Client: What surface does this nanobody cover on its target, a thiol-disulfide isomerase/thioredoxin from Bacillales?

Consultant: It lies across strands and a helix near the C-terminus, where hydrophobic side chains sit among charged ones. The structures and outcomes here are all predictions, with no measured affinities behind them.

Client: The target sequence is MQEITSTELNQSLQEKESVALFVYTPMCGTCKLAARMLDIMHETLPTVPLYQININTAPALAEQWQVTSVPALLIFHRNELLERHYAIQSVGFLYDVLKPLA

The starting nanobody, numbered sequentially rather than by an antibody scheme, is QVQLVESGGGVVQPGRSLRLSCAASGSGFRVARMGWYRQAPGKQRELVASITWQDGLTNYADSVKGRFTISRDNSKNTMYLQMNSLKPEDTAVYYCYAIARILRGGIWTSIEDYWGQGTQVTVSS

The predicted pose of the binder on its target:
């Protein structure tokens, strides 16, 4: 998955109809497990705009999108937040969530 | 395959209240986000309020904050707008808007937008 900044996120939200953003911190075990599943999804669904961001490098992001926990998967459609997923359960769950963005 | 049916519009005096409803019906969908937009004659359509379906996160236009409340009933696929302390400048056609995930052939295939036909709200003495 491509690591992005808040500026790059804002640009992608204006350019793309839908965007998926994985929000994590370093030293987070559940984040590492989620990242592995999302790397599989990125290979399976290469046309989906799927990015990651370390919340520590984007402190305003948590307030702006009301992210209360990590790992989180944020789904955007037409520059608006659609969903926040804190329970990243399986690759099957991720496929159902991400396939419509393709 | 998603139909949005609005209700609750009407003519009221300033300072009174109205409650709008919008029900999403059909098959093969899951609502992801709903909202209310309004358009007065000769003006651009503007967002009034929106709500995410999963976790109920709300957003309001500054002009309605503190007066209007959006809510949802997930079991009925229905969104509500409680409009209190109505003013003449609230006069507009109010449109239900929904973003839904579409299920086709057992697979979630797309994210699609839907609009209602609109309901008139008139605030006049």

The first step is A32→V/D55→H/I99→L/W108→F. Binder A32 touches target L82, D55 forms a salt bridge with target R84, I99 rests on target H77 and L82, and W108 on target D96. What happens?

Consultant: Predicted affinity decreases sharply, and no reliable pose emerges. Histidine lacks aspartate's negative charge, which may matter, but four simultaneous substitutions obscure the cause.

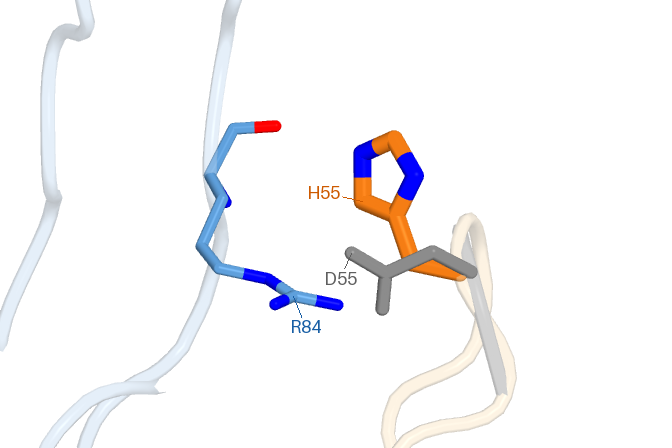
D55→H laid onto the starting pose near target R84, with the old side chain gray, the new one orange and target residues blue. Throughout, dashed lines are the polar contacts of just the one model drawn; the text goes by what most predictions agree on, which may be fewer bonds.

Client: What about W53→R/D55→G/R104→S/I111→F? Binder W53 and R104 have no stable contacts, D55 pairs with target R84, and I111 nestles among target H77, L82, P100 and L101.

Consultant: The calculation strongly disfavors it and cannot place the binder confidently. Glycine cannot form the salt bridge, and phenylalanine may crowd the hydrophobic patch.

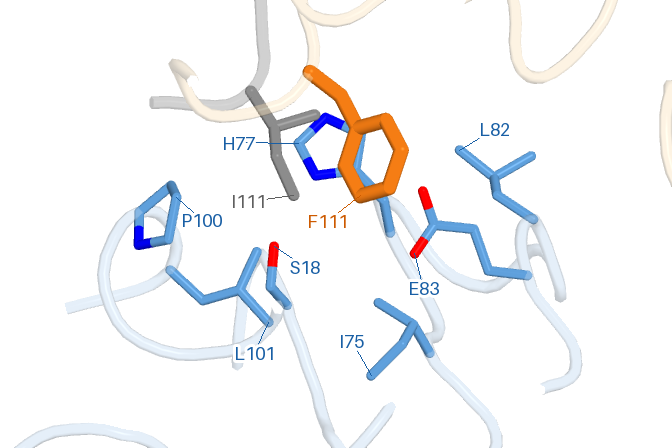
I111→F among target H77, L82, P100 and L101.

Client: And D55→L/L57→F/R101→L/S110→T? Besides the D55 pairing, binder L57 touches target Q66 and S110 grazes target P100. Binder R101 bridges to target E83, contacts target V97 and hydrogen-bonds to its backbone.

Consultant: This is a much poorer predicted binder. Leucine 55 lies against target L81, E83 and R84, leucine 101 meets target P100, and positions 57 and 110 keep their partners. Binder A32 and I99 lose target L82. The new nonpolar contacts probably cannot replace two salt bridges.

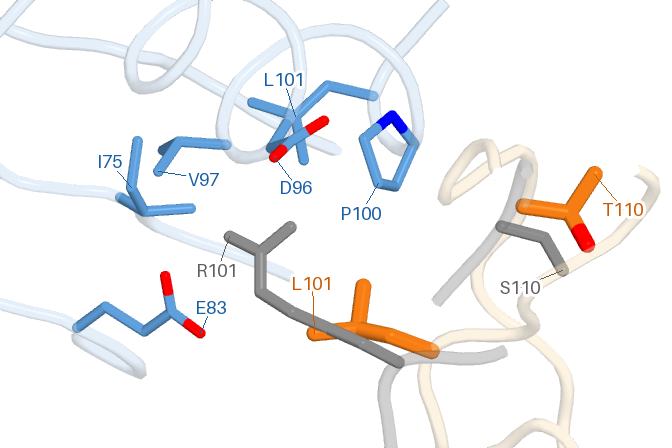
R101→L/S110→T near target E83, V97 and P100.

Client: How does R33→F/D55→W/R101→M/T109→A fare? Binder R33 bridges to target E80, hydrogen-bonds to the L81 backbone and touches L82. D55 and R101 hold their charge pairs, while T109 brushes target K99 and P100.

Consultant: The modelled interface deteriorates badly, and the pose shifts. Phenylalanine rests on target E80 and L82, tryptophan on R84 and methionine on P100, while binder I111 loses target L82. Removing three salt bridges together is a plausible cause.

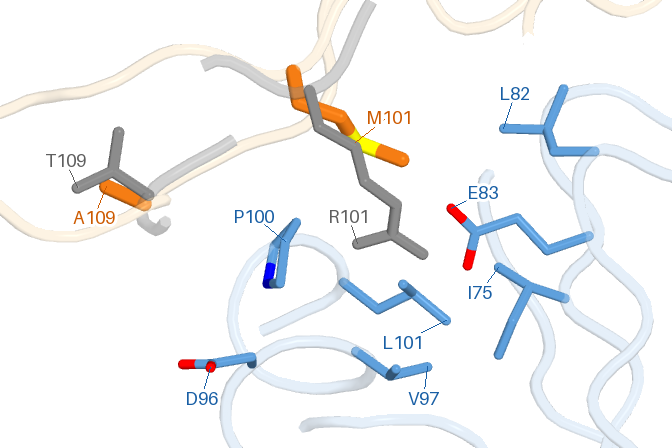
R101→M/T109→A near target E83, V97 and P100.

Client: Next is R30→M/A32→G/T109→P/D113→E. Binder R30 has no steady partner, A32 touches target L82 and T109 skims target P100. D113 hydrogen-bonds to target H77 and bridges to target R78.

Consultant: It is predicted to diminish binding greatly, leaving no dependable pose. Glycine and proline alter backbone flexibility and might disturb CDR1 and CDR3, though neither is tested alone.

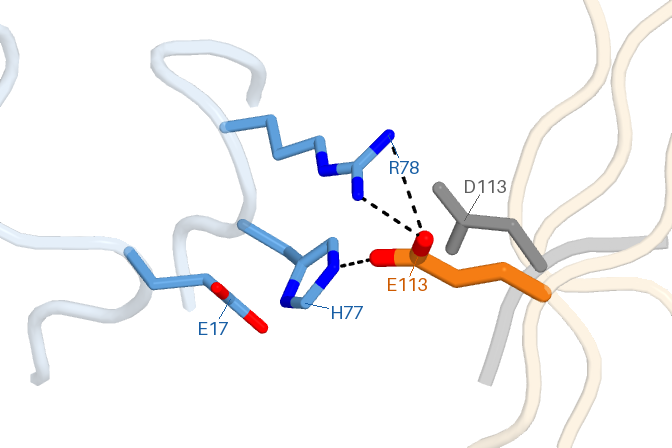
D113→E beside target H77 and R78.

Client: What of D55→R/R101→N/S110→K/I111→M? The original residues meet target R84, E83 and V97, the edge of P100, and the patch around L82, respectively.

Consultant: Predicted affinity decreases steeply, and the placement is uncertain. Arginine 55 would face another positive charge, and asparagine 101 cannot form a salt bridge, so electrostatics may contribute.

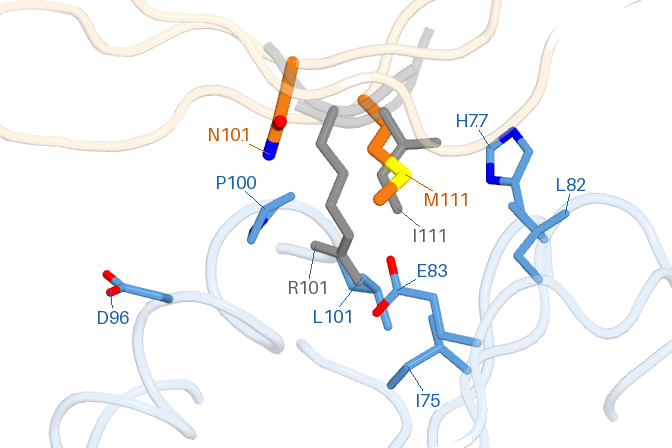
I111→M/R101→N near target H77, L82, E83 and P100.

Client: Then R30→I/A32→L/D55→S/I107→R? Binder R30 and I107 lack lasting contacts, A32 sits against target L82, and D55 pairs with target R84.

Consultant: The variant is heavily disfavored by the calculation, without a trustworthy pose. Serine is polar but uncharged, and leucine may be too bulky for alanine's place.

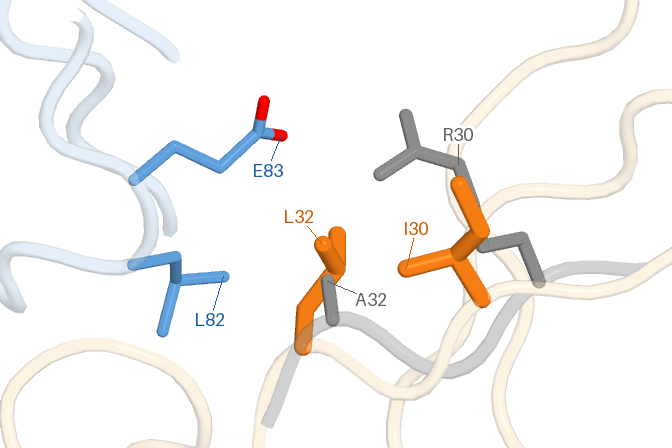
A32→L/R30→I near target L82 and E83.

Client: What does D113→N do alone? The aspartate has its hydrogen bond to target H77 and salt bridge to target R78.

Consultant: Predicted affinity is essentially unchanged, so the starting design stays. Asparagine keeps the hydrogen bond and still lies against target R78. That salt bridge therefore seems dispensable, provided a similarly shaped polar residue remains.

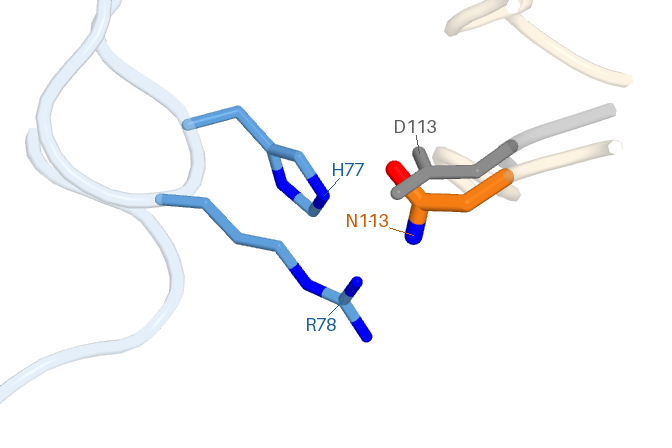
D113→N beside target H77 and R78.

Client: Consider R33→Y/D55→W/T109→Y/D113→E. Binder R33 engages target E80, L81 and L82, D55 pairs with target R84, T109 grazes target P100, and D113 holds target H77 and R78.

Consultant: That makes a far poorer predicted binder, with no convincing pose. Two charge pairs are removed and three aromatic rings added, so no single substitution can be blamed.

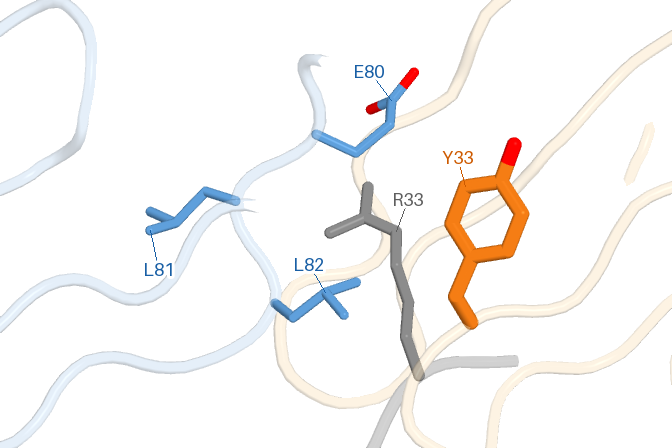
R33→Y near target E80, L81 and L82.

Client: And R33→Y/Q54→E/I99→S/W108→R? Besides R33's contacts, binder Q54 brushes target E83, R84 and H85, I99 covers target H77 and L82, and W108 touches target D96.

Consultant: The modelled interface deteriorates severely, and no pose is reliable. Serine would give up hydrophobic packing, and glutamate could repel target E83, but both explanations are conjecture.

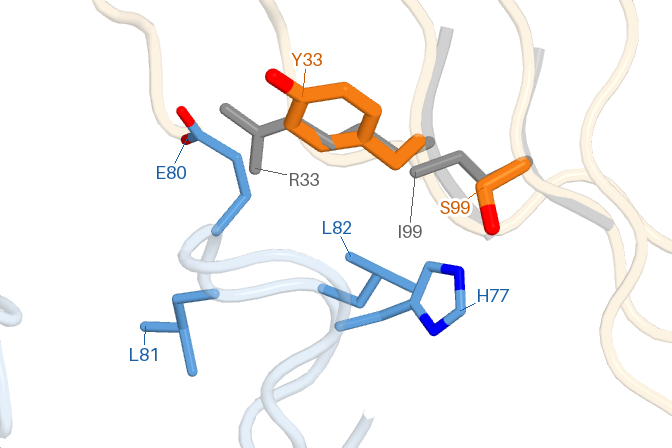
R33→Y/I99→S near target H77, E80 and L82.

Client: How about R30→H/R33→Y/T52→V/L57→I? Binder R30 has no regular partner, R33 engages target E80, L81 and L82, T52 skims target L81 and L82, and L57 touches target Q66.

Consultant: The modelled interface improves, making this the best design so far. Tyrosine hydrogen-bonds to target E80 and lies against E80 and L82. Histidine stays free, valine makes only glancing contacts, and isoleucine keeps target Q66. Binder Q54 gains target E83 and I99 gains target E80, while I111 loses its packing on target P100 and D113 its bond to target H77. Tyrosine plausibly suits this mixed polar and hydrophobic spot, but the credit belongs to the set. Its earlier appearances may have suffered from the accompanying substitutions.

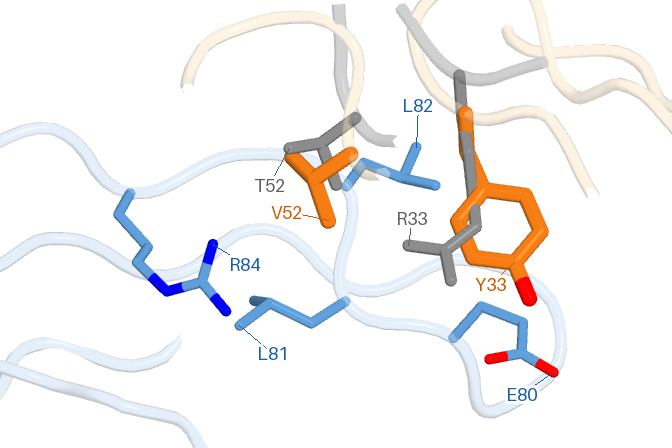
R33→Y/T52→V near target E80, L81, L82 and R84.

Client: From that design, what does Y33→P/D55→N/Y97→I/T109→S do? Binder Y33 holds target E80 and L82, D55 pairs with target R84, Y97 grazes target R78, and T109 grazes target P100.

Consultant: Predicted affinity decreases drastically, with no credible pose. Proline has neither tyrosine's aromatic face nor its hydroxyl, and asparagine lacks aspartate's charge. Either loss could contribute.

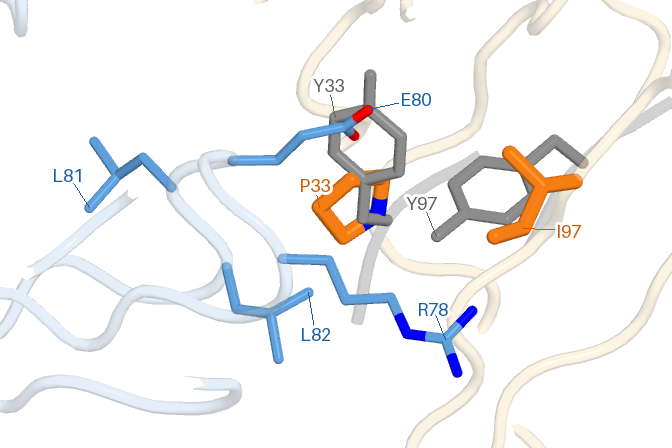
Y33→P/Y97→I near target R78, E80 and L82.

Client: What about S110→M alone? The serine only brushes target P100.

Consultant: It is a poorer predicted binder. Methionine still just grazes that proline, and binder R101 stops packing against target V97. The added bulk appears to buy no useful contact.

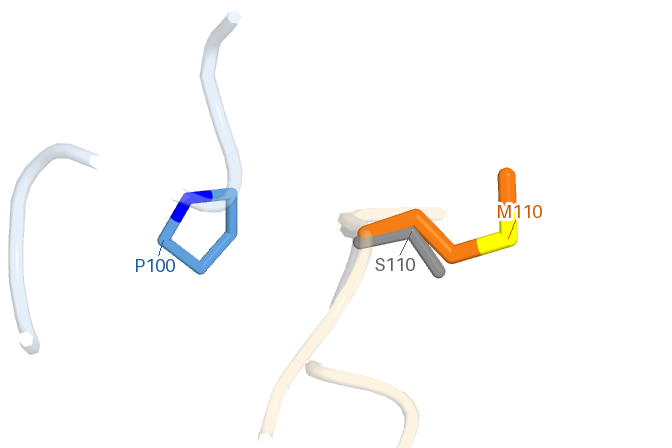
S110→M beside target P100.

Client: And S110→I, replacing that same lightly touching serine?

Consultant: This too is disfavored by the calculation. Isoleucine hardly reaches target P100, although binder I111 regains contact with it. The contacts don't explain the decline, but both variants suggest that a larger hydrophobic residue fits this position poorly.

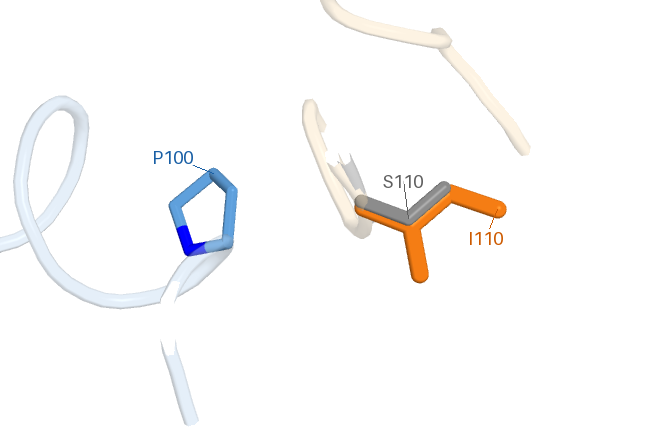
S110→I beside target P100.

Client: What happens with just D55→M, at the salt bridge to target R84?

Consultant: That single substitution is predicted to diminish binding severely, and the binder can no longer be placed with confidence. Methionine cannot complement arginine's charge. This isolates position 55 and suggests its salt bridge is an anchor, consistent with every earlier replacement there, whether small, polar, hydrophobic or positive.

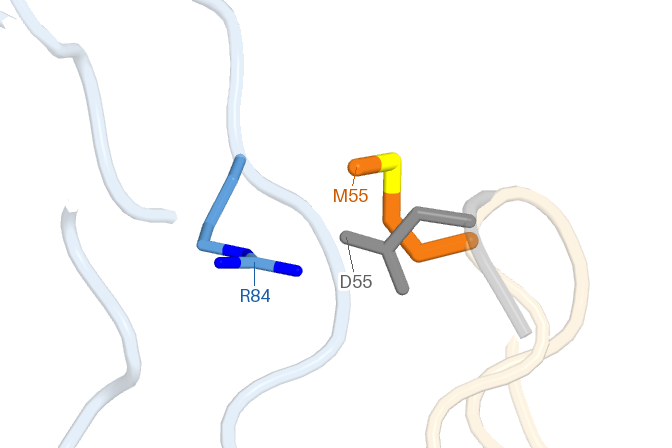
D55→M beside target R84.

Client: And W108→N? In the best design so far, the tryptophan only skims target D96 and P100.

Consultant: The substitution is predicted to boost binding and is carried forward. Asparagine settles against target P100, while binder R101 loses its packing on target V97, so that loss need not be harmful. A small polar residue may suit this rim better than a large, scarcely used ring.

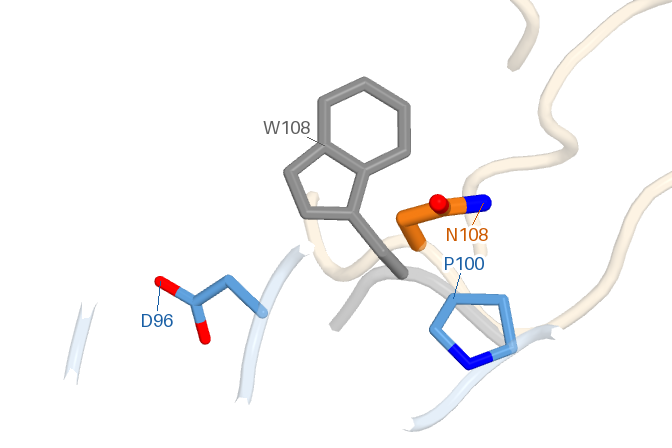
W108→N near target D96 and P100.

Client: On that background, what of D55→F/R101→I/T109→S/S110→T? Binder D55 pairs with target R84, R101 holds target E83 and the V97 backbone, and T109 and S110 brush target P100.

Consultant: The calculation strongly disfavors it and finds no dependable pose. Hydrophobic residues replace both charges, which probably outweighs the conservative serine and threonine exchanges.

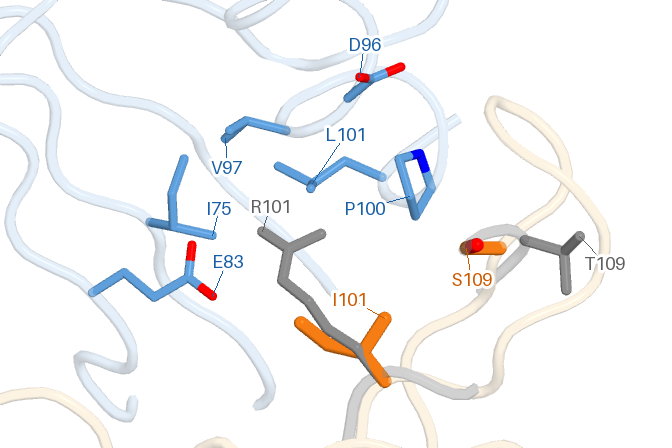
R101→I/T109→S laid onto the earlier design's pose near target E83, V97 and P100.

Client: What does Y33→S do? The tyrosine hydrogen-bonds to target E80 and lies against E80 and L82.

Consultant: Predicted affinity decreases. Serine keeps the hydrogen bond but loses the packing, and binder Y97 comes to rest on target E80. A hydroxyl alone seems insufficient, which suggests the ring contributes.

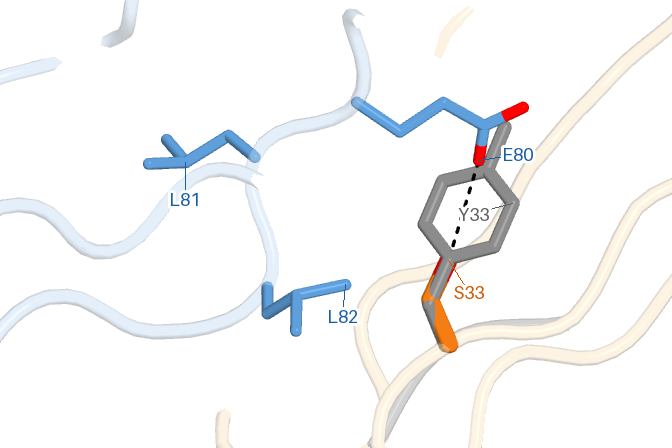
Y33→S near target E80, L81 and L82.

Client: Which design is best overall?

Consultant: The one carrying R30→H/R33→Y/T52→V/L57→I/W108→N, a better predicted binder than the start, with a confidently modelled interface. Its sequence is QVQLVESGGGVVQPGRSLRLSCAASGSGFHVAYMGWYRQAPGKQRELVASIVWQDGITNYADSVKGRFTISRDNSKNTMYLQMNSLKPEDTAVYYCYAIARILRGGINTSIEDYWGQGTQVTVSS

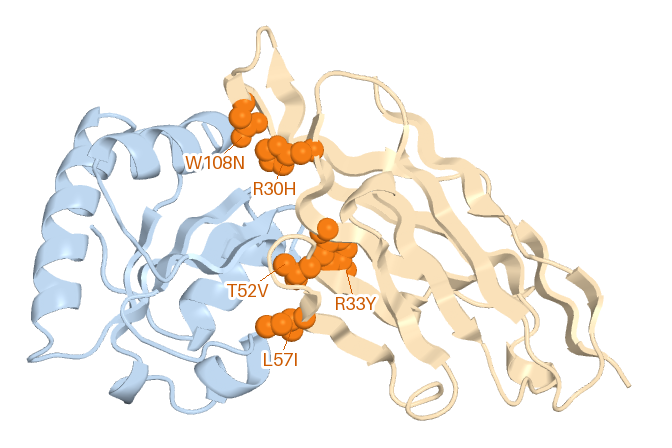
The whole final complex, with the target pale blue, the binder pale orange and side chains that differ from the start as orange spheres.

Client: So what does this target want from a binder?

Consultant: The predictions favor a hydrophobic center flanked by matched charges. Binder A32, Y33, I99 and I111 gather around target L82, with the two isoleucines also covering target H77. At position 33, tyrosine offers both packing and a hydrogen bond to target E80, which framework Y37 also bonds to.

The clearest preference is for aspartate at binder position 55, opposite target R84. Binder R101, facing target E83, also looks worth keeping, though it is never changed alone. Binder Q54, I57 and T58 extend the interface across target E83, R84 and Q66.

At the edges, the predictions favor small polar residues: asparagine at 108, serine at 110, and aspartate or asparagine at 113. They argue against removing the charge at 55, shrinking the ring at 33 to serine, or adding hydrophobic bulk at 110.